The target is an ABM domain-containing protein, possibly just one domain of it.

Target sequence: MKYIFEIPIKEGYTAEDYAEAWLRASELIQRAPGACGTELHRMIGDPDRLIAIAQWENKASRDAMELQHNPDVAEIVRSAAAFCEIRPIGEFEDPERVVNPSTGH

Starting binder: GVLELYEKLKKLLEEMKKQIPGSKEEQQKLLNEFERVMDEFEEEINKVGQKVLEGEPSEENDRRKDLVQFGRYQEVVLWGARGDIERAMRNN

Predicted complex (target, then binder):
């Protein structure tokens, strides 16, 4: 499954300010069972708008991570809230349909 | 519980906005109170989450999972709102 969220950066801060916090928090979160990697993308044409795409084996794995308290993650989230908003886009199943370049041959 | 503390935090945000402009002492008092209640809110969410982890699957635990997900999201929103208000207090 994929969890996707948008991160508008607040005035007076930079995407780099958030990215540092995001890396520290993500390294801890990715230790949870079922974590399958995560990535942060900067919007083309708007350097103060990011998205994060996290992958998990299944929804149950991400739910279990979210139910567990990690005080180090919580502190990073508390401080990072000054830099940005977090706007969930949603939780998505594995690809239902896939089209690849040149595979139609 | 989680929802009562959430409502209390929303009321605190409104009280803090009323102190713009306001005395630095009154502003700091409200910021400290907000942080104290936020700590209670986070602890209450953690307790609900622990009940889900320790319990068996059930409709009640599904509702608890939803409450934790709501609470975790609102932690971010509430800390962000405090940060915006604190910045506004310092600029005026």
């Amino acid at each position: 499954m994929k969890y996707i969220f948008e991160i508008p950066i607040k005035e007076g801060y930079t995407a780099e300010d958030y990215a540092e916090a995001w890396l520290r928090a993500s390294e801890l979160i990715q230790r949870a069972p079922g974590a399958c990697g995560t990535e942060l993308h900067r919007m083309i044409g708007d350097p103060d708008r990011l998205i994060a795409i996290a992958q998990w084996e299944n929804k149950a794995s991400r739910d279990a991570m979210e139910l567990q308290h990690n005080p180090d993650v919580a502190e990073i989230v508390r401080s990072a809230a000054a830099f940005c908003e977090i706007r969930p886009i949603g939780e998505f199943e594995d690809p239902e349909r896939v089209v690849n370049p040149s595979t139609g041959h | 519980g989680v929802l009562e503390l959430y409502e209390k935090l929303k009321k605190l945000l409104e009280e803090m906005k009323k102190q713009i402009p306001g005395s630095k002492e009154e502003q700091q008092k409200l910021l400290n109170e907000f942080e104290r209640v936020m700590d209670e809110f986070e602890e209450e969410i953690n307790k609900v989450g622990q009940k889900v982890l320790e319990g068996e699957p059930s409709e009640e635990n599904d509702r608890r999972k939803d409450l934790v997900q709501f609470g975790r999201y609102q932690e971010v929103v509430l800390w962000g709102a405090r940060g915006d208000i604190e910045r506004a207090m310092r600029n005026n």

All structures here are computed, and whether an edit strengthens, weakens or preserves binding is likewise a prediction, not a measurement.

## Variant 1: E42Q/Y73E/W79F

With E42Q/Y73E/W79F, the binder is expected to bind much less tightly than the starting design, our baseline. In binder helix 3, Tyr73 rests against the target's Pro88, whereas Glu73 hardly reaches it. Phe79 keeps Trp79's contact with target Arg78, and Gln42 only grazes target Ala74. Binder Lys65 also loses its hold on target Asp63 and Leu67. Giving up the ring against proline is a plausible cost, though these edits can't be separated.

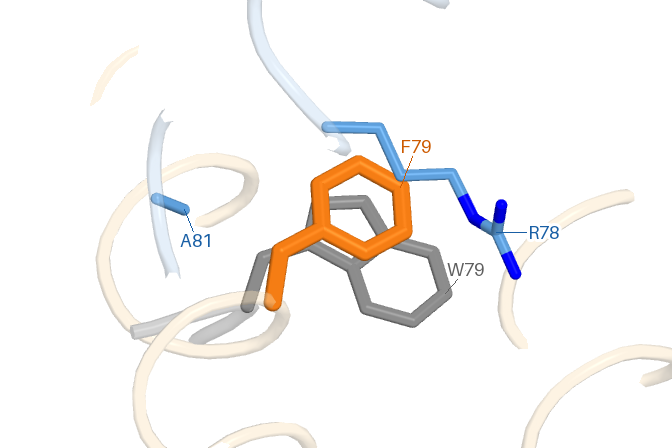
W79F beside target Arg78 and Ala81, with the old side chain in gray, the new one in orange and target residues in blue. Dashes in these pictures mark polar contacts in a single prediction; the text goes by what most predictions agree on, which may be fewer bonds.

## Variant 2: E42Y/R87L

The E42Y/R87L variant's predicted affinity is about the same as the baseline's. In binder helix 2, Tyr42 lies against target His69 and Ala74, where Glu42 had no lasting contact. However, Leu87 cannot make Arg87's hydrogen bond to the backbone of target Ala82. The binder also loses Asn46's hydrogen bond to target His69 and Lys65's salt bridge to target Asp63. Gains and losses may cancel, and the baseline stays.

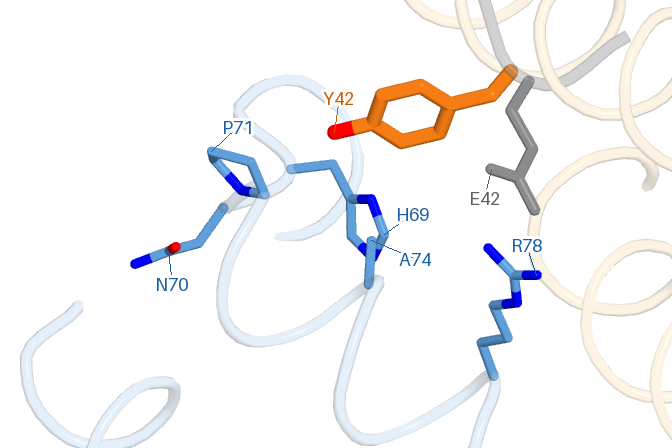
E42Y with target His69, Ala74 and neighboring residues.

## Variant 3: G49L

G49L produces much looser predicted binding than the baseline. Binder Gly49, in helix 2, just brushes target Leu67. With leucine there, no reliable bound arrangement emerges, which suggests there is too little room for it.

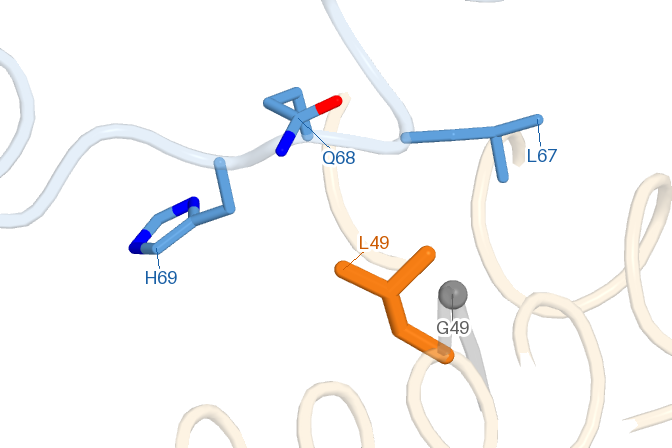
G49L near target Leu67, Gln68 and His69.

## Variant 4: E42N/L53F

With E42N/L53F, the binder is expected to bind far more weakly than the baseline. Binder Leu53 nestles against target Leu67 and Gln68, but Phe53 only skims Gln68. Asn42 makes marginal contact with target His69, and binder Lys65 loses its salt bridge to target Asp63. A flat ring may fit this patch less well than leucine, although the edit isn't tested alone.

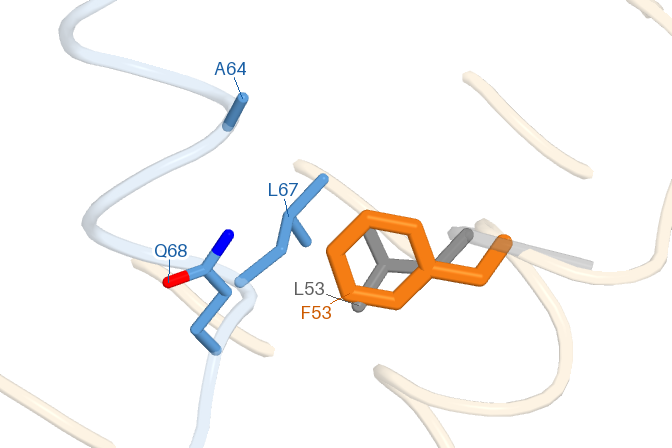
L53F near target Ala64, Leu67 and Gln68.

## Variant 5: G49A

For G49A, computed affinity is roughly level with the baseline's. The binder's new methyl group sits against target Leu67, while binder Leu53 loses contact with target Gln68. Position 49 apparently has room for alanine, unlike leucine, but with no net benefit, so glycine stays.

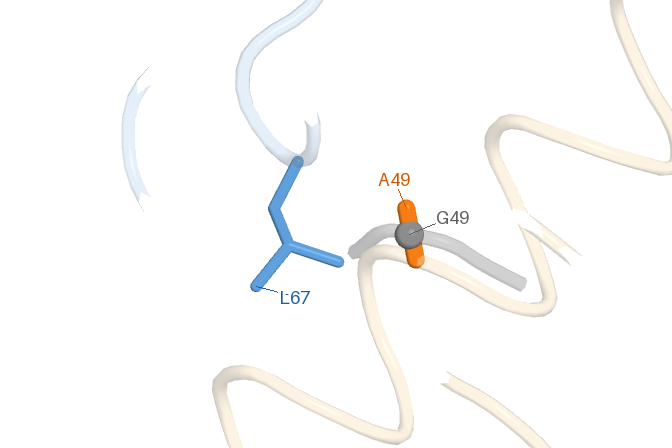
G49A next to target Leu67.

## Variant 6: K65F/G80D

K65F/G80D gives much weaker modelled binding than the baseline, with no dependable complex. In the baseline, binder Lys65 lies along target Asp63 and Leu67 and pairs with the aspartate's charge, while the backbone of binder Gly80 hydrogen-bonds to target Lys10. Phenylalanine removes the charge pair, and aspartate may crowd a close backbone approach. Either could be responsible.

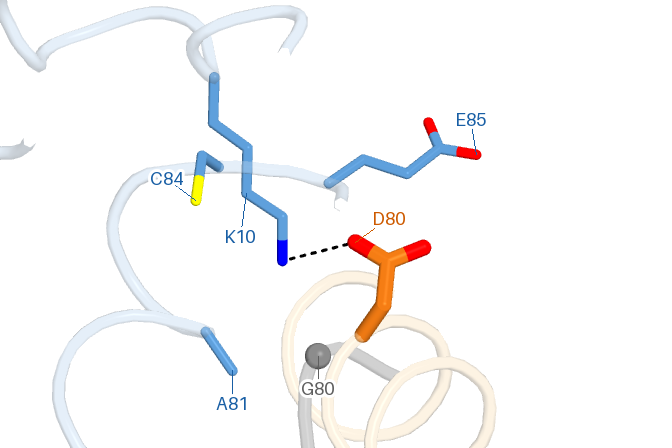
G80D with target Lys10, Ala81, Cys84 and Glu85.

## Variant 7: R72Q/Y73M/D84L

With R72Q/Y73M/D84L, binding is expected to fall far below the baseline's, and the binder finds no convincing placement. These helix 3 edits remove Tyr73's ring from target Pro88, break Asp84's salt bridge to target Lys10, and shorten Arg72, which lightly touches the target from Glu66 to His69. The blame can't be apportioned.

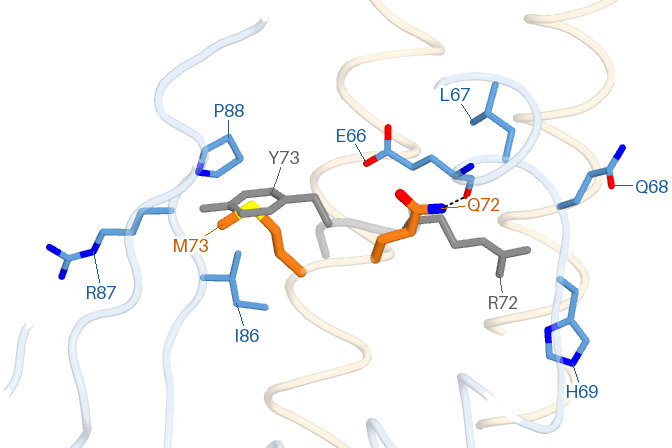
Y73M and R72Q with target Glu66 through His69 and Ile86 through Pro88.

## Variant 8: G49M

The G49M variant's predicted affinity is far lower than the baseline's. As with leucine, no trustworthy complex forms. Even flexible methionine seems too large for the gap between binder position 49 and target Leu67, where only glycine and alanine have been tolerated.

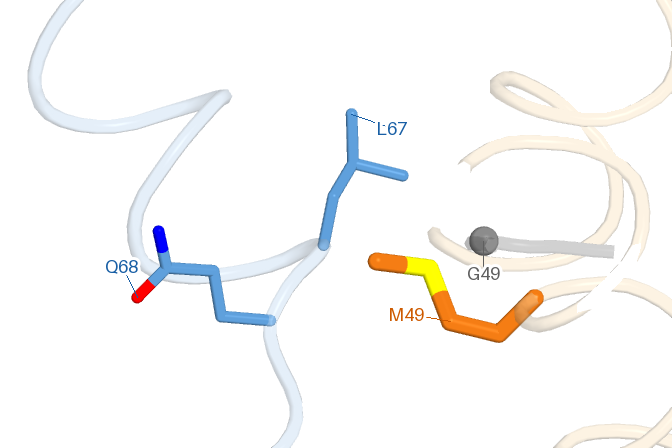
G49M near target Leu67 and Gln68.

## Variant 9: D66E/Q69K/E75S

D66E/Q69K/E75S produces tighter predicted binding and becomes the baseline, with all three edits carried forward. Binder Gln69 hydrogen-bonded to target Asp63. Lys69 instead forms salt bridges with both Asp63 and Glu91 of the target, despite the like charge of target Lys59 nearby. Binder Lys65 gives up its own bridge to Asp63.

Binder positions 66 and 75 have no persistent target contact before or after. A positive charge reaching these acids is therefore the likeliest explanation, though Q69K isn't isolated.

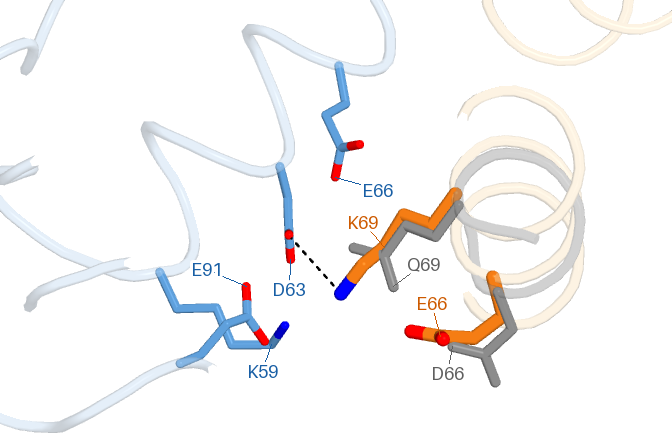
Q69K and D66E with target Lys59, Asp63, Glu66 and Glu91.

## Variant 10: L53P/K65R/D84E

With L53P/K65R/D84E, the binder is expected to bind much less tightly than the new baseline. Two edits preserve contacts: binder Arg65 still leans on target Leu67, and binder Glu84 keeps the salt bridge to target Lys10 while also lying against it. Pro53, however, loses Leu53's contacts with target Leu67 and Gln68. Proline also lacks the backbone NH used in helical hydrogen bonding, making it the main suspect.

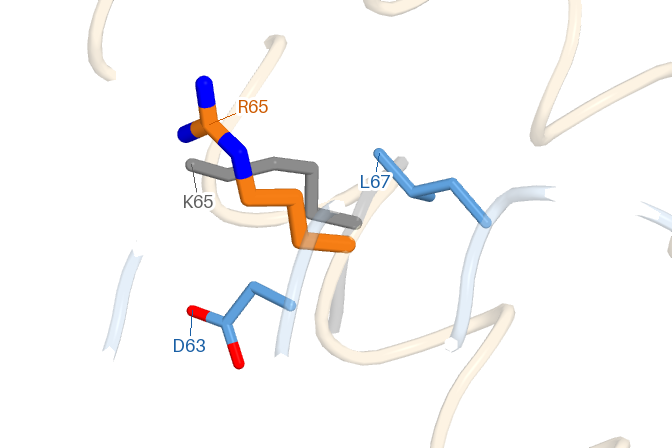
K65R beside target Asp63 and Leu67.

## Variant 11: K65L/R72K/G80L

For K65L/R72K/G80L, computed affinity is far below the baseline's, and no credible binding geometry appears. In the baseline, binder Lys65 touches target Leu67, binder Arg72 hydrogen-bonds to the backbone of target Glu66, and binder Gly80 bonds through its backbone to target Lys10. Lysine at 72 has less reach and fewer hydrogen-bond donors than arginine, and leucine at 80 adds bulk, but this variant can't distinguish the edits' effects.

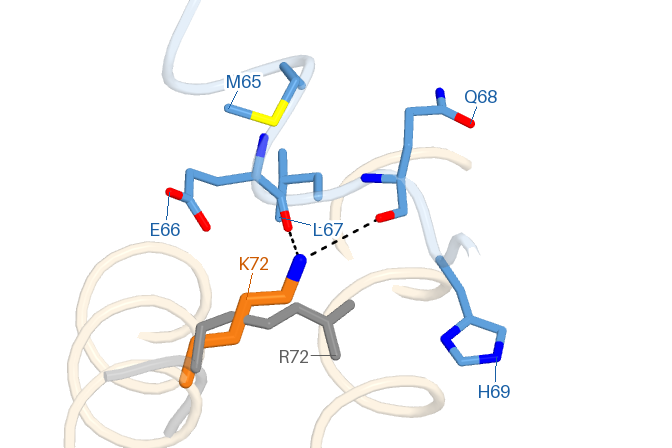
R72K with the target stretch from Met65 to His69.

## Variant 12: L53Y/G80L/R87I

L53Y/G80L/R87I gives far looser predicted binding than the baseline, again without a reliable complex. Ile87 removes a binder charge that sat unfavorably near target Lys10, but Tyr53 replaces the leucine fitted against target Leu67 and Gln68. Every variant replacing binder Gly80 has fared badly, which hints at tight space there, although other edits always accompany it.

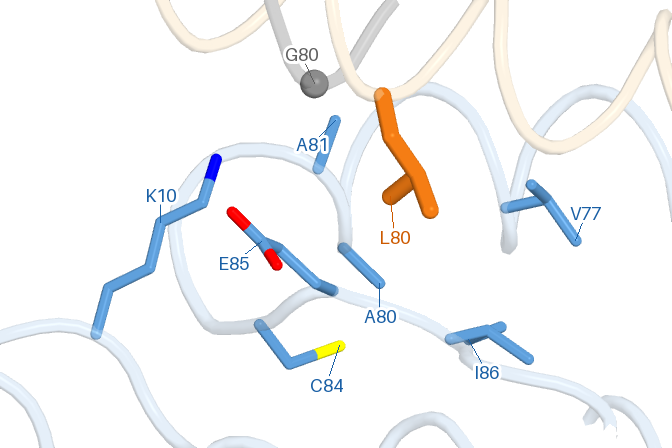
G80L among target Lys10, Val77, Ala81, Ile86 and their neighbors.

## Variant 13: N46R/R72Y/D84S

With N46R/R72Y/D84S, the binder is expected to bind much more weakly than the baseline, and its placement is uncertain. Each edit replaces a polar partner: binder Asn46 bonds to target His69, binder Arg72 to the backbone of target Glu66, and binder Asp84 to target Lys10. Such interactions depend on reach, direction and charge, so disturbing them together is probably costly.

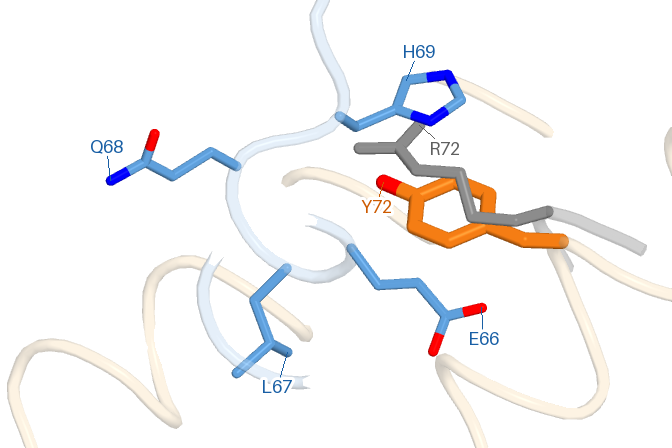
R72Y near target Glu66, Leu67, Gln68 and His69.

## Variant 14: K65L

The K65L variant's predicted affinity is higher than the baseline's, and it becomes the new baseline. Binder Lys65, already without its salt bridge, touched only target Leu67. Leu65 fits against both Leu67 and Asp63. Binder Lys69 also gains contact with target Glu66, while coming near the positive target Arg62.

With Lys69 supplying the charge pairing, position 65 seems better served by a compact hydrophobic side chain. This also suggests that variant 11 suffered from R72K, G80L or both.

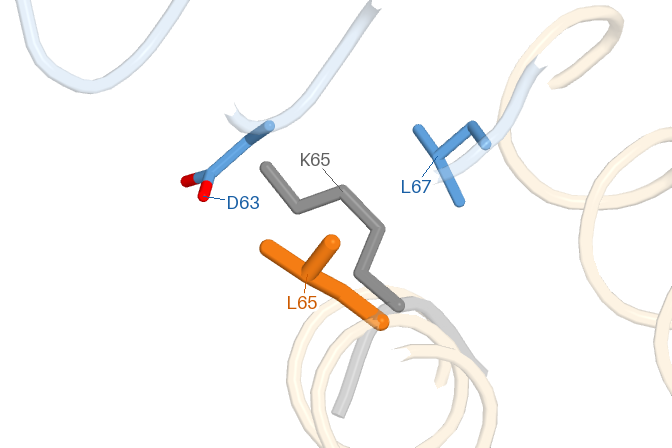
K65L beside target Asp63 and Leu67.

## Variant 15: N46H/L53P/K69M

N46H/L53P/K69M produces much looser modelled binding than the baseline. Binder His46 still touches target His69 but lacks Asn46's hydrogen bond, and Pro53 again loses target Leu67. Met69 lies against target Asp63 and Glu66, but cannot form the salt bridges to Asp63 and Glu91. Binder Arg72 and Tyr73 also lose hydrogen bonds to the backbone of target Gln68 and Ile86, respectively. The losses are too widespread to pin on one edit.

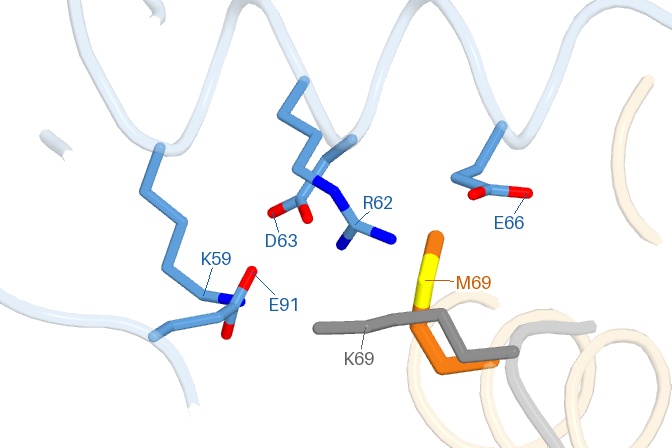
K69M with target Lys59, Arg62, Asp63, Glu66 and Glu91.

## Variant 16: V76I/G83A

With V76I/G83A, the binder is expected to bind more tightly than the baseline, and both edits are kept. Binder Val76 touched target Ile86, and the longer Ile76 reaches target Val77 as well. Binder Ala83 meets target Ala82, where glycine had no stable contact. Each edit adds a single carbon beside a nonpolar surface, and alanine also favors helix, so either or both may contribute.

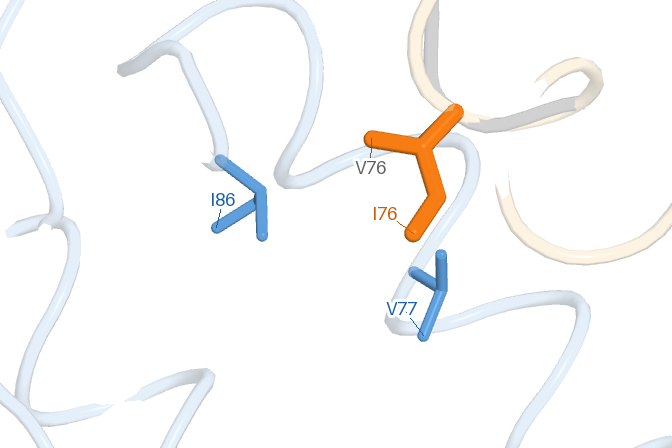
V76I with target Val77 and Ile86.

## The resulting binder

Variant 16 is the best design overall, with a confidently modelled interface and much tighter predicted binding than the start. It carries K65L/D66E/Q69K/E75S/V76I/G83A.

Final binder: GVLELYEKLKKLLEEMKKQIPGSKEEQQKLLNEFERVMDEFEEEINKVGQKVLEGEPSEENDRRLELVKFGRYQSIVLWGARADIERAMRNN

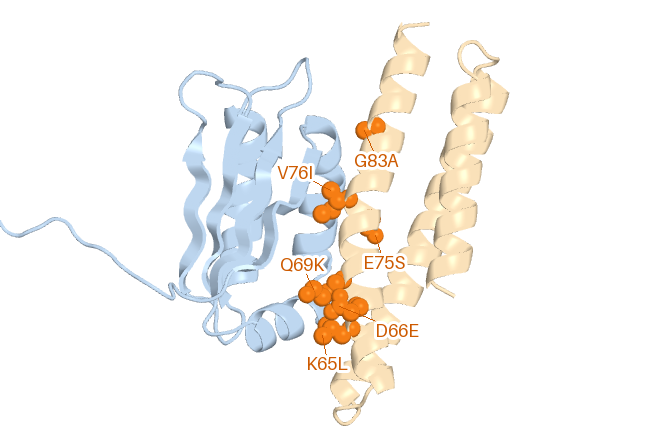
The whole final complex, with the target in pale blue, the binder in pale orange and side chains that differ from the start as orange spheres.

## What this target wants

The predictions favor closely fitted hydrophobic side chains around target Leu67, supplied by binder Val52, Leu53, Leu65 and Val68. Further along binder helix 3, the favored design places Ile76 against target Val77 and Ile86, Ala83 against target Ala82, and Trp79 along target Arg78. Binder Tyr73 covers target Pro88 and hydrogen-bonds to the backbone of target Ile86.

For polar contacts, the predictions favor a positive side chain at binder position 69, facing target Asp63 and Glu91, and an acid at 84, facing target Lys10. They also support keeping binder Asn46 for target His69 and binder Arg72 for the backbone of target Glu66 and Gln68, though neither is varied alone. Binder Arg87 bonds to the backbone of target Glu11 but may be replaceable.

The clearest thing to avoid is bulk at binder position 49, where the predictions tolerate glycine or alanine. Less certainly, since the evidence comes from combined edits, they disfavor replacing the binder's Gly80 or putting proline or an aromatic ring at 53.